A tyrosine, flanked in sequence by methionines, marked the site on the target, the cellobiose-specific EIIB component of a PTS system. All structures here were computed, and each change in binding was a prediction of how well a variant's interface would form, never a measurement.

Target: MAERTIMLVCAAGMSTSLLVSKMQKAAEAEGIDADIFATAASDADAKLAEKNPDILMLGPQVRYMLSDFQKRVDIPVEVINMQDYGMMNGEKVLKEAEASIAKAN

Starting binder: SNDENLEGYSKEEKAVRISYIIYKMAVKDLDNEKKLDKVAKKGAKIFKKNGLNISEKEVRKALKAAKKAGKGSKFYAKLLAVLEELVAKQ

Modelled complex:
């Protein structure tokens, strides 16, 4: 069981699979025990209930959902930095997620 | 030249990366319509080099919609959403 769970929400089509893979590799390299996954916005409520993540990270294209998610959950909800998302910089996205989880605790 | 050869990427991942490349070119010259026309032409060429038929007119419309949505992250978010939708229809 992972020590922490990071959930990404993207548009349909799971366009973030490469980003998730790069985040997973960064977590392994740093010895971070994290469950990292992405889901489509339409599946987000089901995955929140199933996985109970420590942070919800939104792709830039679904940034309009930020306030709605913040009202519905008690965990940090953030929009992924557009440069990090566009360049698929998994290390930086992971670092931001870790910082936000730490600040919330 | 192939500034961004995205061999091995899915079409969805290509849309994300190419949209970001277009965003970077566009933010230099948001208020210059001739420069945005050049960005649209260059963006369409990058799409075509990566096997995606997104026309210059479609990219230009996406840039117009993005400009109307705002600056910075709002611009990118709208640009990405429009271009991803167009790619999904391929």
């Amino acid at each position: 069981m992972a020590e922490r769970t990071i959930m990404l929400v993207c548009a349909a089509g799971m366009s973030t699979s490469l980003l998730v893979s790069k985040m997973q590799k960064a977590a392994e390299a740093e010895g971070i025990d994290a469950d990292i996954f992405a889901t489509a916005a339409s599946d987000a409520d089901a995955k929140l209930a199933e996985k109970n993540p420590d942070i919800l990270m939104l792709g830039p294209q679904v940034r309009y959902m930020l306030s709605d998610f913040q009202k519905r959950v008690d965990i940090p909800v953030e929009v992924i930095n557009m440069q990090d998302y566009g360049m698929m910089n998994g290390e930086k996205v992971l670092k931001e997620a870790e910082a936000s989880i730490a600040k919330a605790n | 030249s192939n500034d961004e050869n995205l061999e091995g990427y899915s079409k969805e991942e290509k849309a994300v990366r190419i949209s970001y490349i277009i965003y970077k070119m566009a933010v230099k010259d948001l208020d210059n319509e001739k420069k945005l026309d050049k960005v649209a032409k260059k963006g369409a060429k990058i799409f075509k080099k990566n096997g995606l038929n997104i026309s210059e007119k479609e990219v230009r419309k996406a840039l117009k919609a993005a400009k109307k949505a705002g600056k910075g992250s709002k611009f990118y978010a709208k640009l990405l959403a429009v271009l991803e939708e167009l790619v999904a229809k391929q």

The 90-residue binder presented its first helix to the target's L18 and the stretch from M82 to M88, including that tyrosine, Y85. Its fourth helix faced the target's S15, P60, Q61, R63, M82 and Y85. Each round made swaps in the reference, the best binder up to that point.

Round 1 put L80Y in the binder, likely a far poorer binder than the reference. In helix 4, L80 had rested against the target's Q61 and Y85. The variant could not be placed reliably, perhaps because a rigid phenol ring fitted badly where leucine had sat.

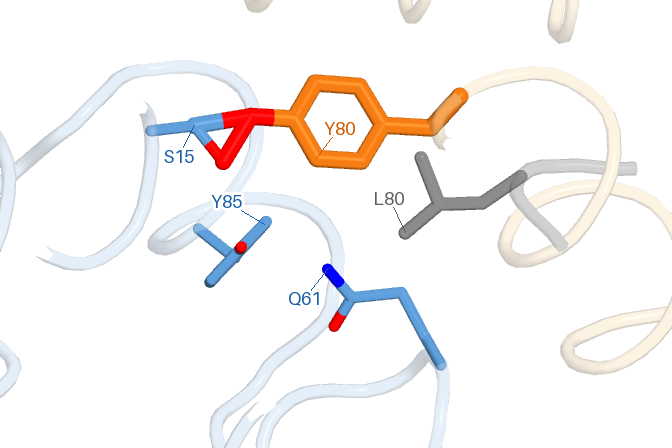
L80Y near target S15, Q61 and Y85, with the old side chain gray, the new one orange and target residues blue. The close-ups each come from a single predicted structure, whose polar contacts are dashed; some don't hold up in repeat predictions, and the text doesn't count them.

In round 2, the binder with R60K was predicted to match the reference. Neither residue made lasting contact with the target from this helix 3 position, and the positive charge was preserved. The swap was not kept.

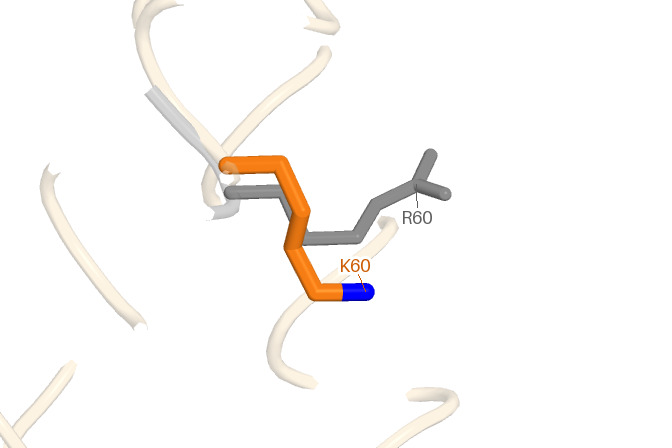
R60K, with no target residue near enough to draw.

The short version for round 3, E12M/E84N, was likely much worse binding. In helix 1, E12 had only grazed the target's G13 and S15, while E84 in helix 4 had hydrogen-bonded to S15 and Q61. No dependable complex emerged. The shorter asparagine may have missed those partners, but the swaps could not be judged separately.

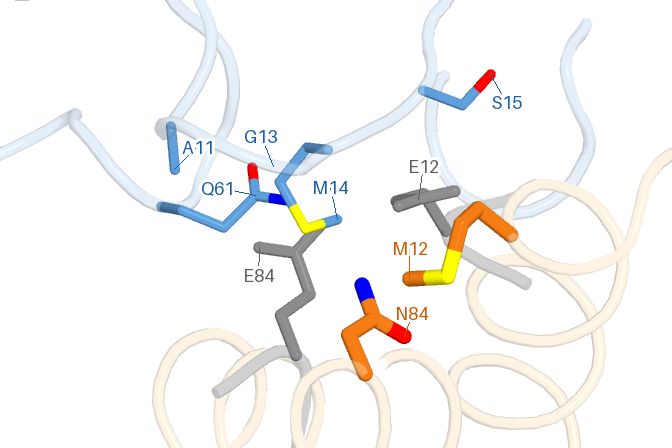
E12M/E84N near target G13, M14, S15 and Q61.

With K68R/S73V in round 4, the complex was expected to form about as readily. Position 68, in helix 3, stayed clear of the target. In helix 4, valine traded S73's hydrogen bond to the target's R63 for nonpolar contact with R63 and M82, while the binder's A77 lost touch with R63. Gains and losses apparently balanced, and the reference stood.

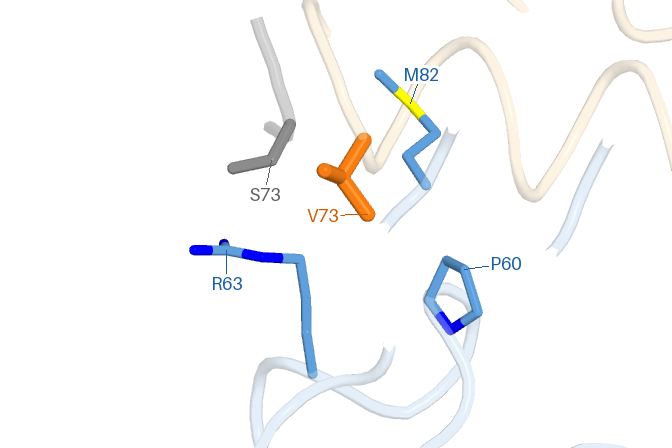
S73V near target P60, R63 and M82.

Round 5 brought S73V/K74E, likely a better binder than the reference. V73 again lay against the target's R63 and M82, and A77 again lost its contact. K74 had merely brushed R63, a like charge, whereas E74 formed a salt bridge with it. Since S73V had made little difference alongside K68R, the charge reversal probably supplied the gain. Both swaps entered the reference.

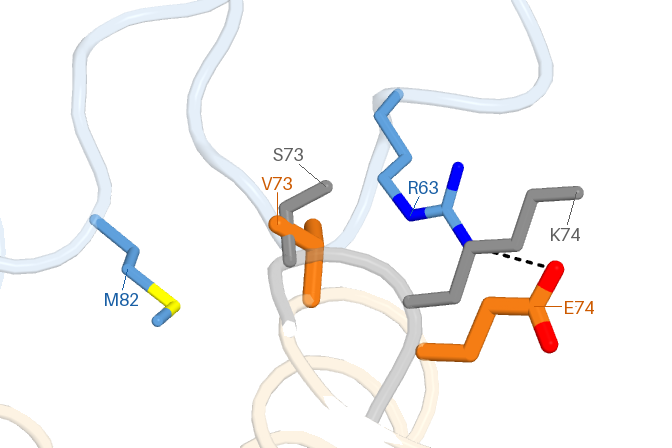
S73V/K74E near target R63 and M82.

In round 6, the binder with V16I/E74L was predicted to underperform the reference. V16, in helix 1, had nestled against the target's M14, Y85 and M88, and E74 had paired with R63. The variant's placement was uncertain. Leucine could not make the salt bridge and isoleucine may have crowded its neighbors, but either could have been responsible.

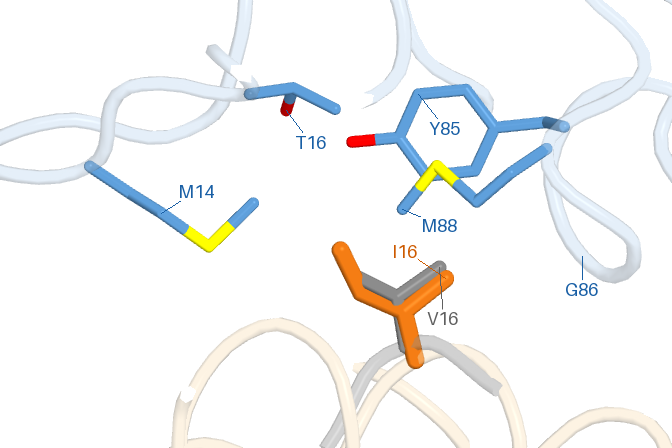
V16I near target M14, Y85, G86 and M88.

For L80V in round 7, the short version was likely worse binding. Valine touched the target's Q61 just as leucine had, so the contacts did not explain the decline. Its shorter, beta-branched side chain may have filled the space less well or suited the helix less.

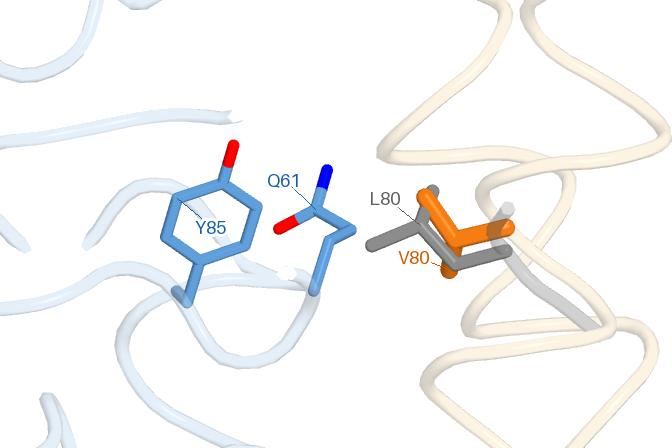
L80V near target Q61 and Y85.

Once the binder underwent Y20D in round 8, its complex was expected to form far less readily. From helix 1, Y20 had spread across the target's Q83, G86 and M87. The variant found no convincing position, plausibly because a small charged group could not replace a broad ring on that uncharged surface.

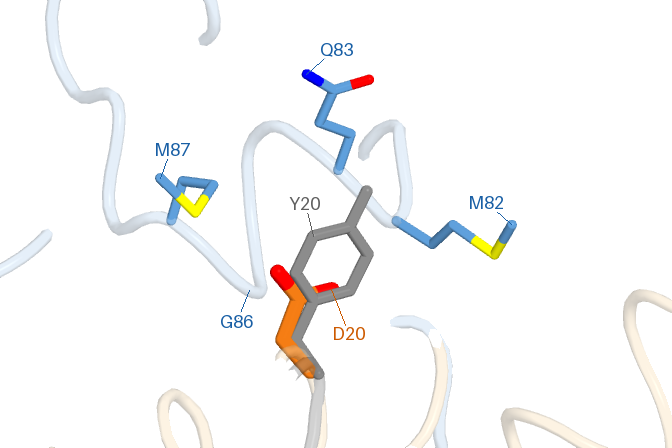
Y20D, overlaid on the earlier design's pose, near target M82, Q83, G86 and M87.

Round 9 put E13K in helix 1, likely giving a far poorer binder. E13 had hydrogen-bonded to the target's S17 and to the backbone of S17 and L18, while leaning on L18 and M88. The lysine variant had no trustworthy binding mode. A carboxylate can accept hydrogen bonds from backbone amides and lysine's ammonium group cannot, which may explain the loss.

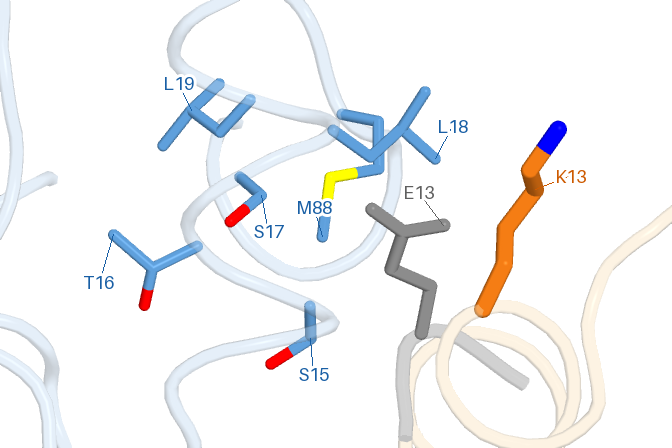
E13K near target S17, L18 and M88.

The binder with Y20K, in round 10, was predicted to fall far short of the reference. It too could not be placed with confidence. With both charges now tried, the likelier problem was losing the ring that had covered the target's Q83, G86 and M87.

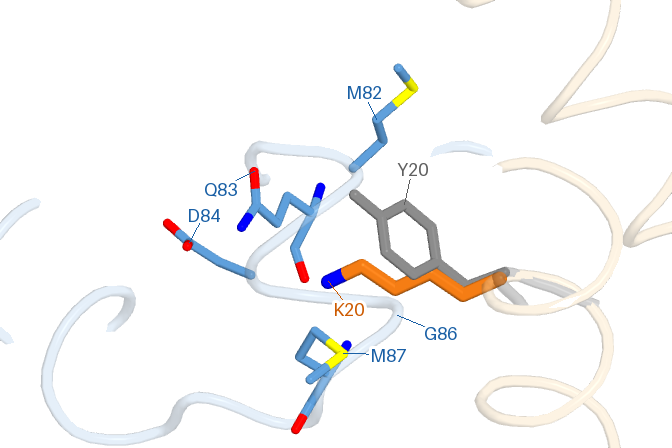
Y20K, overlaid on the earlier design's pose, near target M82, Q83, G86 and M87.

The short version for round 11, E84A, was likely worse binding. The glutamate's hydrogen bond to the target's Q61 disappeared, and alanine only skimmed M14. Together with round 3, this suggested that position 84 needed a long polar side chain.

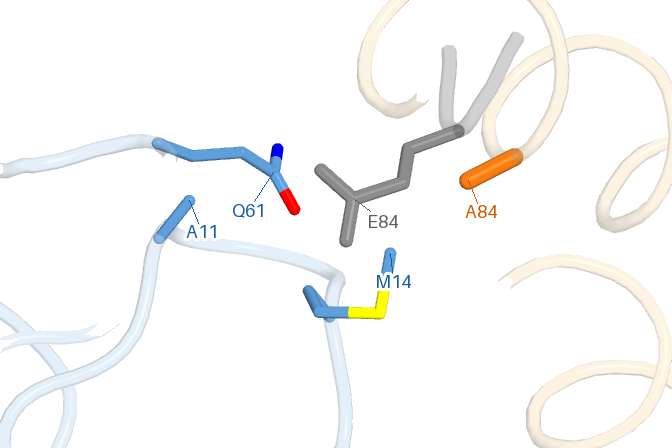
E84A near target A11, M14 and Q61.

With S10P in round 12, the complex was expected to form far more readily. In the loop before helix 1, serine had scarcely reached the target's S15, whereas proline settled against L18. Elsewhere, the binder's A77 regained contact with R63 and E13 stopped leaning on L18. Proline offered a nonpolar ring to a nonpolar partner and may also have stiffened the loop. It was carried forward.

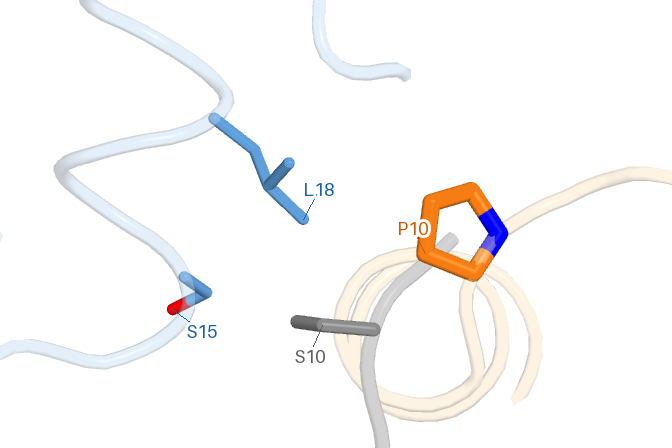
S10P near target S15 and L18.

Round 13 introduced A77G, likely a better binder than the reference. Alanine had pressed on the target's R63 from helix 4. Glycine only lightly met P60 and Q61, but the binder's V73 gained contact with P60. Although glycine usually destabilizes helices, removing the methyl group may have let this one sit closer. The swap joined the reference.

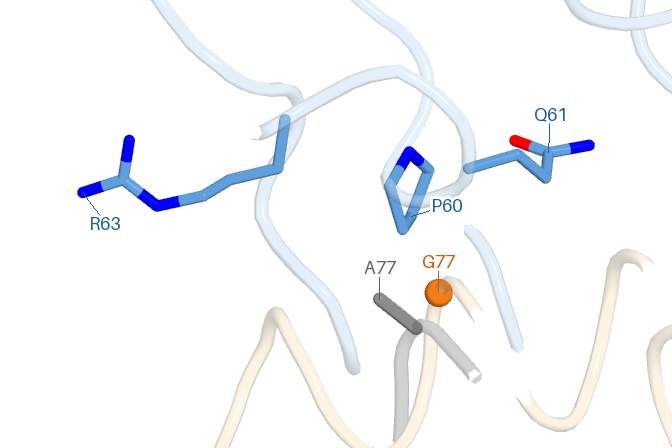
A77G near target P60, Q61 and R63.

In round 14, the binder with G72D/Y76F was predicted to match the reference. Loop position 72 just grazed the target's M82 with either residue. In helix 4, phenylalanine covered P60 and M82 as tyrosine had, suggesting that the hydroxyl mattered little. Neither swap was retained.

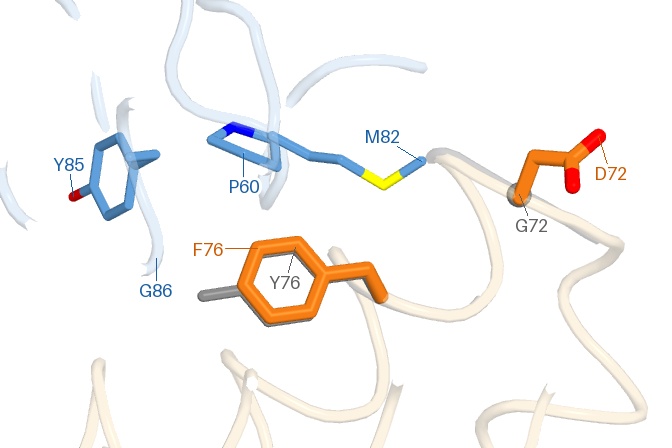
G72D/Y76F near target P60, M82, Y85 and G86.

Round 15's L80A, in short, likely meant worse binding. Alanine gave up leucine's contacts with the target's Q61 and Y85. The binder's Y76 and E84 picked up Y85, but P10 slipped off L18, and E74 no longer lay snugly against R63. The smaller side chain seemed to leave a gap that the rearrangement did not make up for.

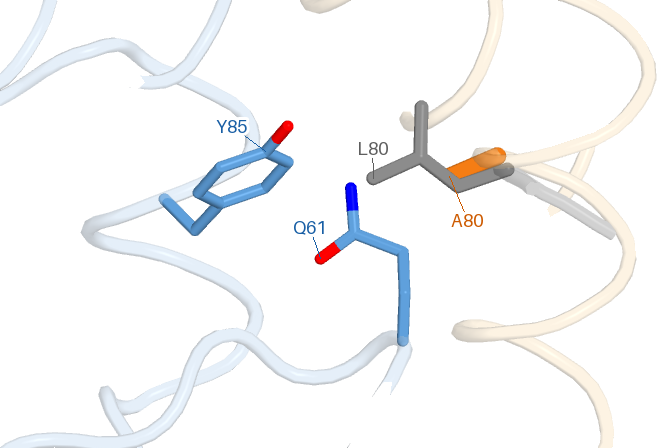
L80A near target Q61 and Y85.

After Y76F/L80R in round 16, the complex was expected to form far less readily. Y76 had covered the target's P60 and M82, and L80 had met Q61 and Y85, but the variant gave no reliable arrangement. Because Y76F had been tolerated alongside G72D, suspicion fell on arginine, long and charged in a space that apparently suited leucine.

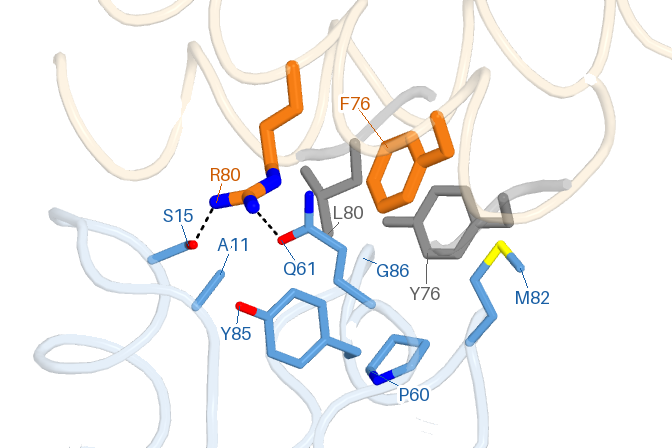
Y76F/L80R near target P60, Q61, M82 and Y85.

Round 17 put Y20R in the binder, likely a far poorer binder than the reference. Arginine kept tyrosine's contact with the target's G86 and reached M87, but lost M82 and Q83, while the binder's V73 came away from P60. Even a flat guanidinium group apparently could not stand in for the aromatic ring.

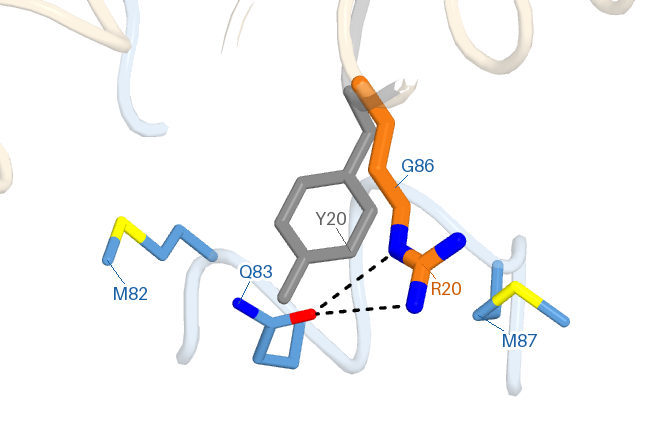
Y20R near target M82, Q83, G86 and M87.

In round 18, the binder with E12L/Y76W was predicted to underperform the reference by a wide margin. Leucine touched the target's M14 as glutamate had, and tryptophan added G86 to tyrosine's contacts with P60 and M82. However, the binder's P10 lost L18 and Y20 lost M82. The bulkier indole may have displaced its neighbors, though E12L could also have contributed.

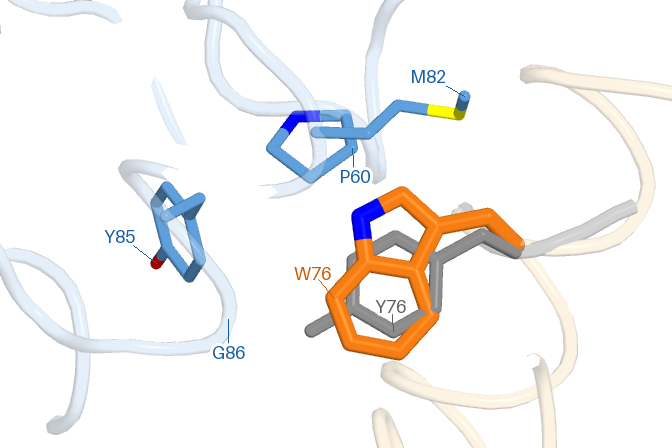
Y76W near target P60, M82, Y85 and G86.

The best design overall was the reference from round 13, carrying S10P/S73V/K74E/A77G. It had a confidently modelled interface and was predicted to bind far better than the starting binder.

Final binder: SNDENLEGYPKEEKAVRISYIIYKMAVKDLDNEKKLDKVAKKGAKIFKKNGLNISEKEVRKALKAAKKAGKGVEFYGKLLAVLEELVAKQ

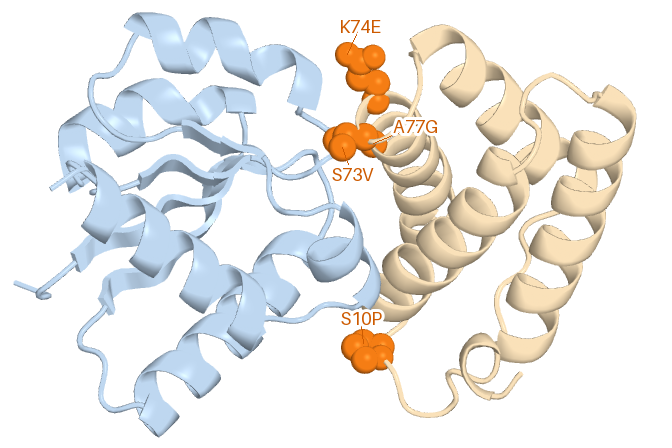
The final complex, with the target pale blue, the binder pale orange and side chains that differ from the start as orange spheres.

Along the binder's first helix and the preceding loop, the predictions favored proline at 10 against the target's L18, tyrosine at 20 across M82, Q83 and G86, and glutamate at 13, which ended in a salt bridge with the target's K22. The binder's V16, R17 and Y23 completed this face against the target's M82 and Y85 to M88, though none was tested alone.

Along the fourth helix, they favored glutamate at 74 opposite the target's R63, with valine beside it at 73, and tyrosine or phenylalanine at 76 over P60 and M82. Glycine at 77 left room near the target's P60 and Q61, leucine at 80 fitted against Q61 and Y85, and glutamate at 84 hydrogen-bonded to S15 and Q61.

The predictions argued against charged residues at binder position 20, lysine at 13, alanine at 84, and smaller, bulkier or charged replacements for L80. Tryptophan at 76, isoleucine at 16, leucine at 74, asparagine at 84 and hydrophobic residues at 12 remained suspect, having fared poorly only in paired swaps.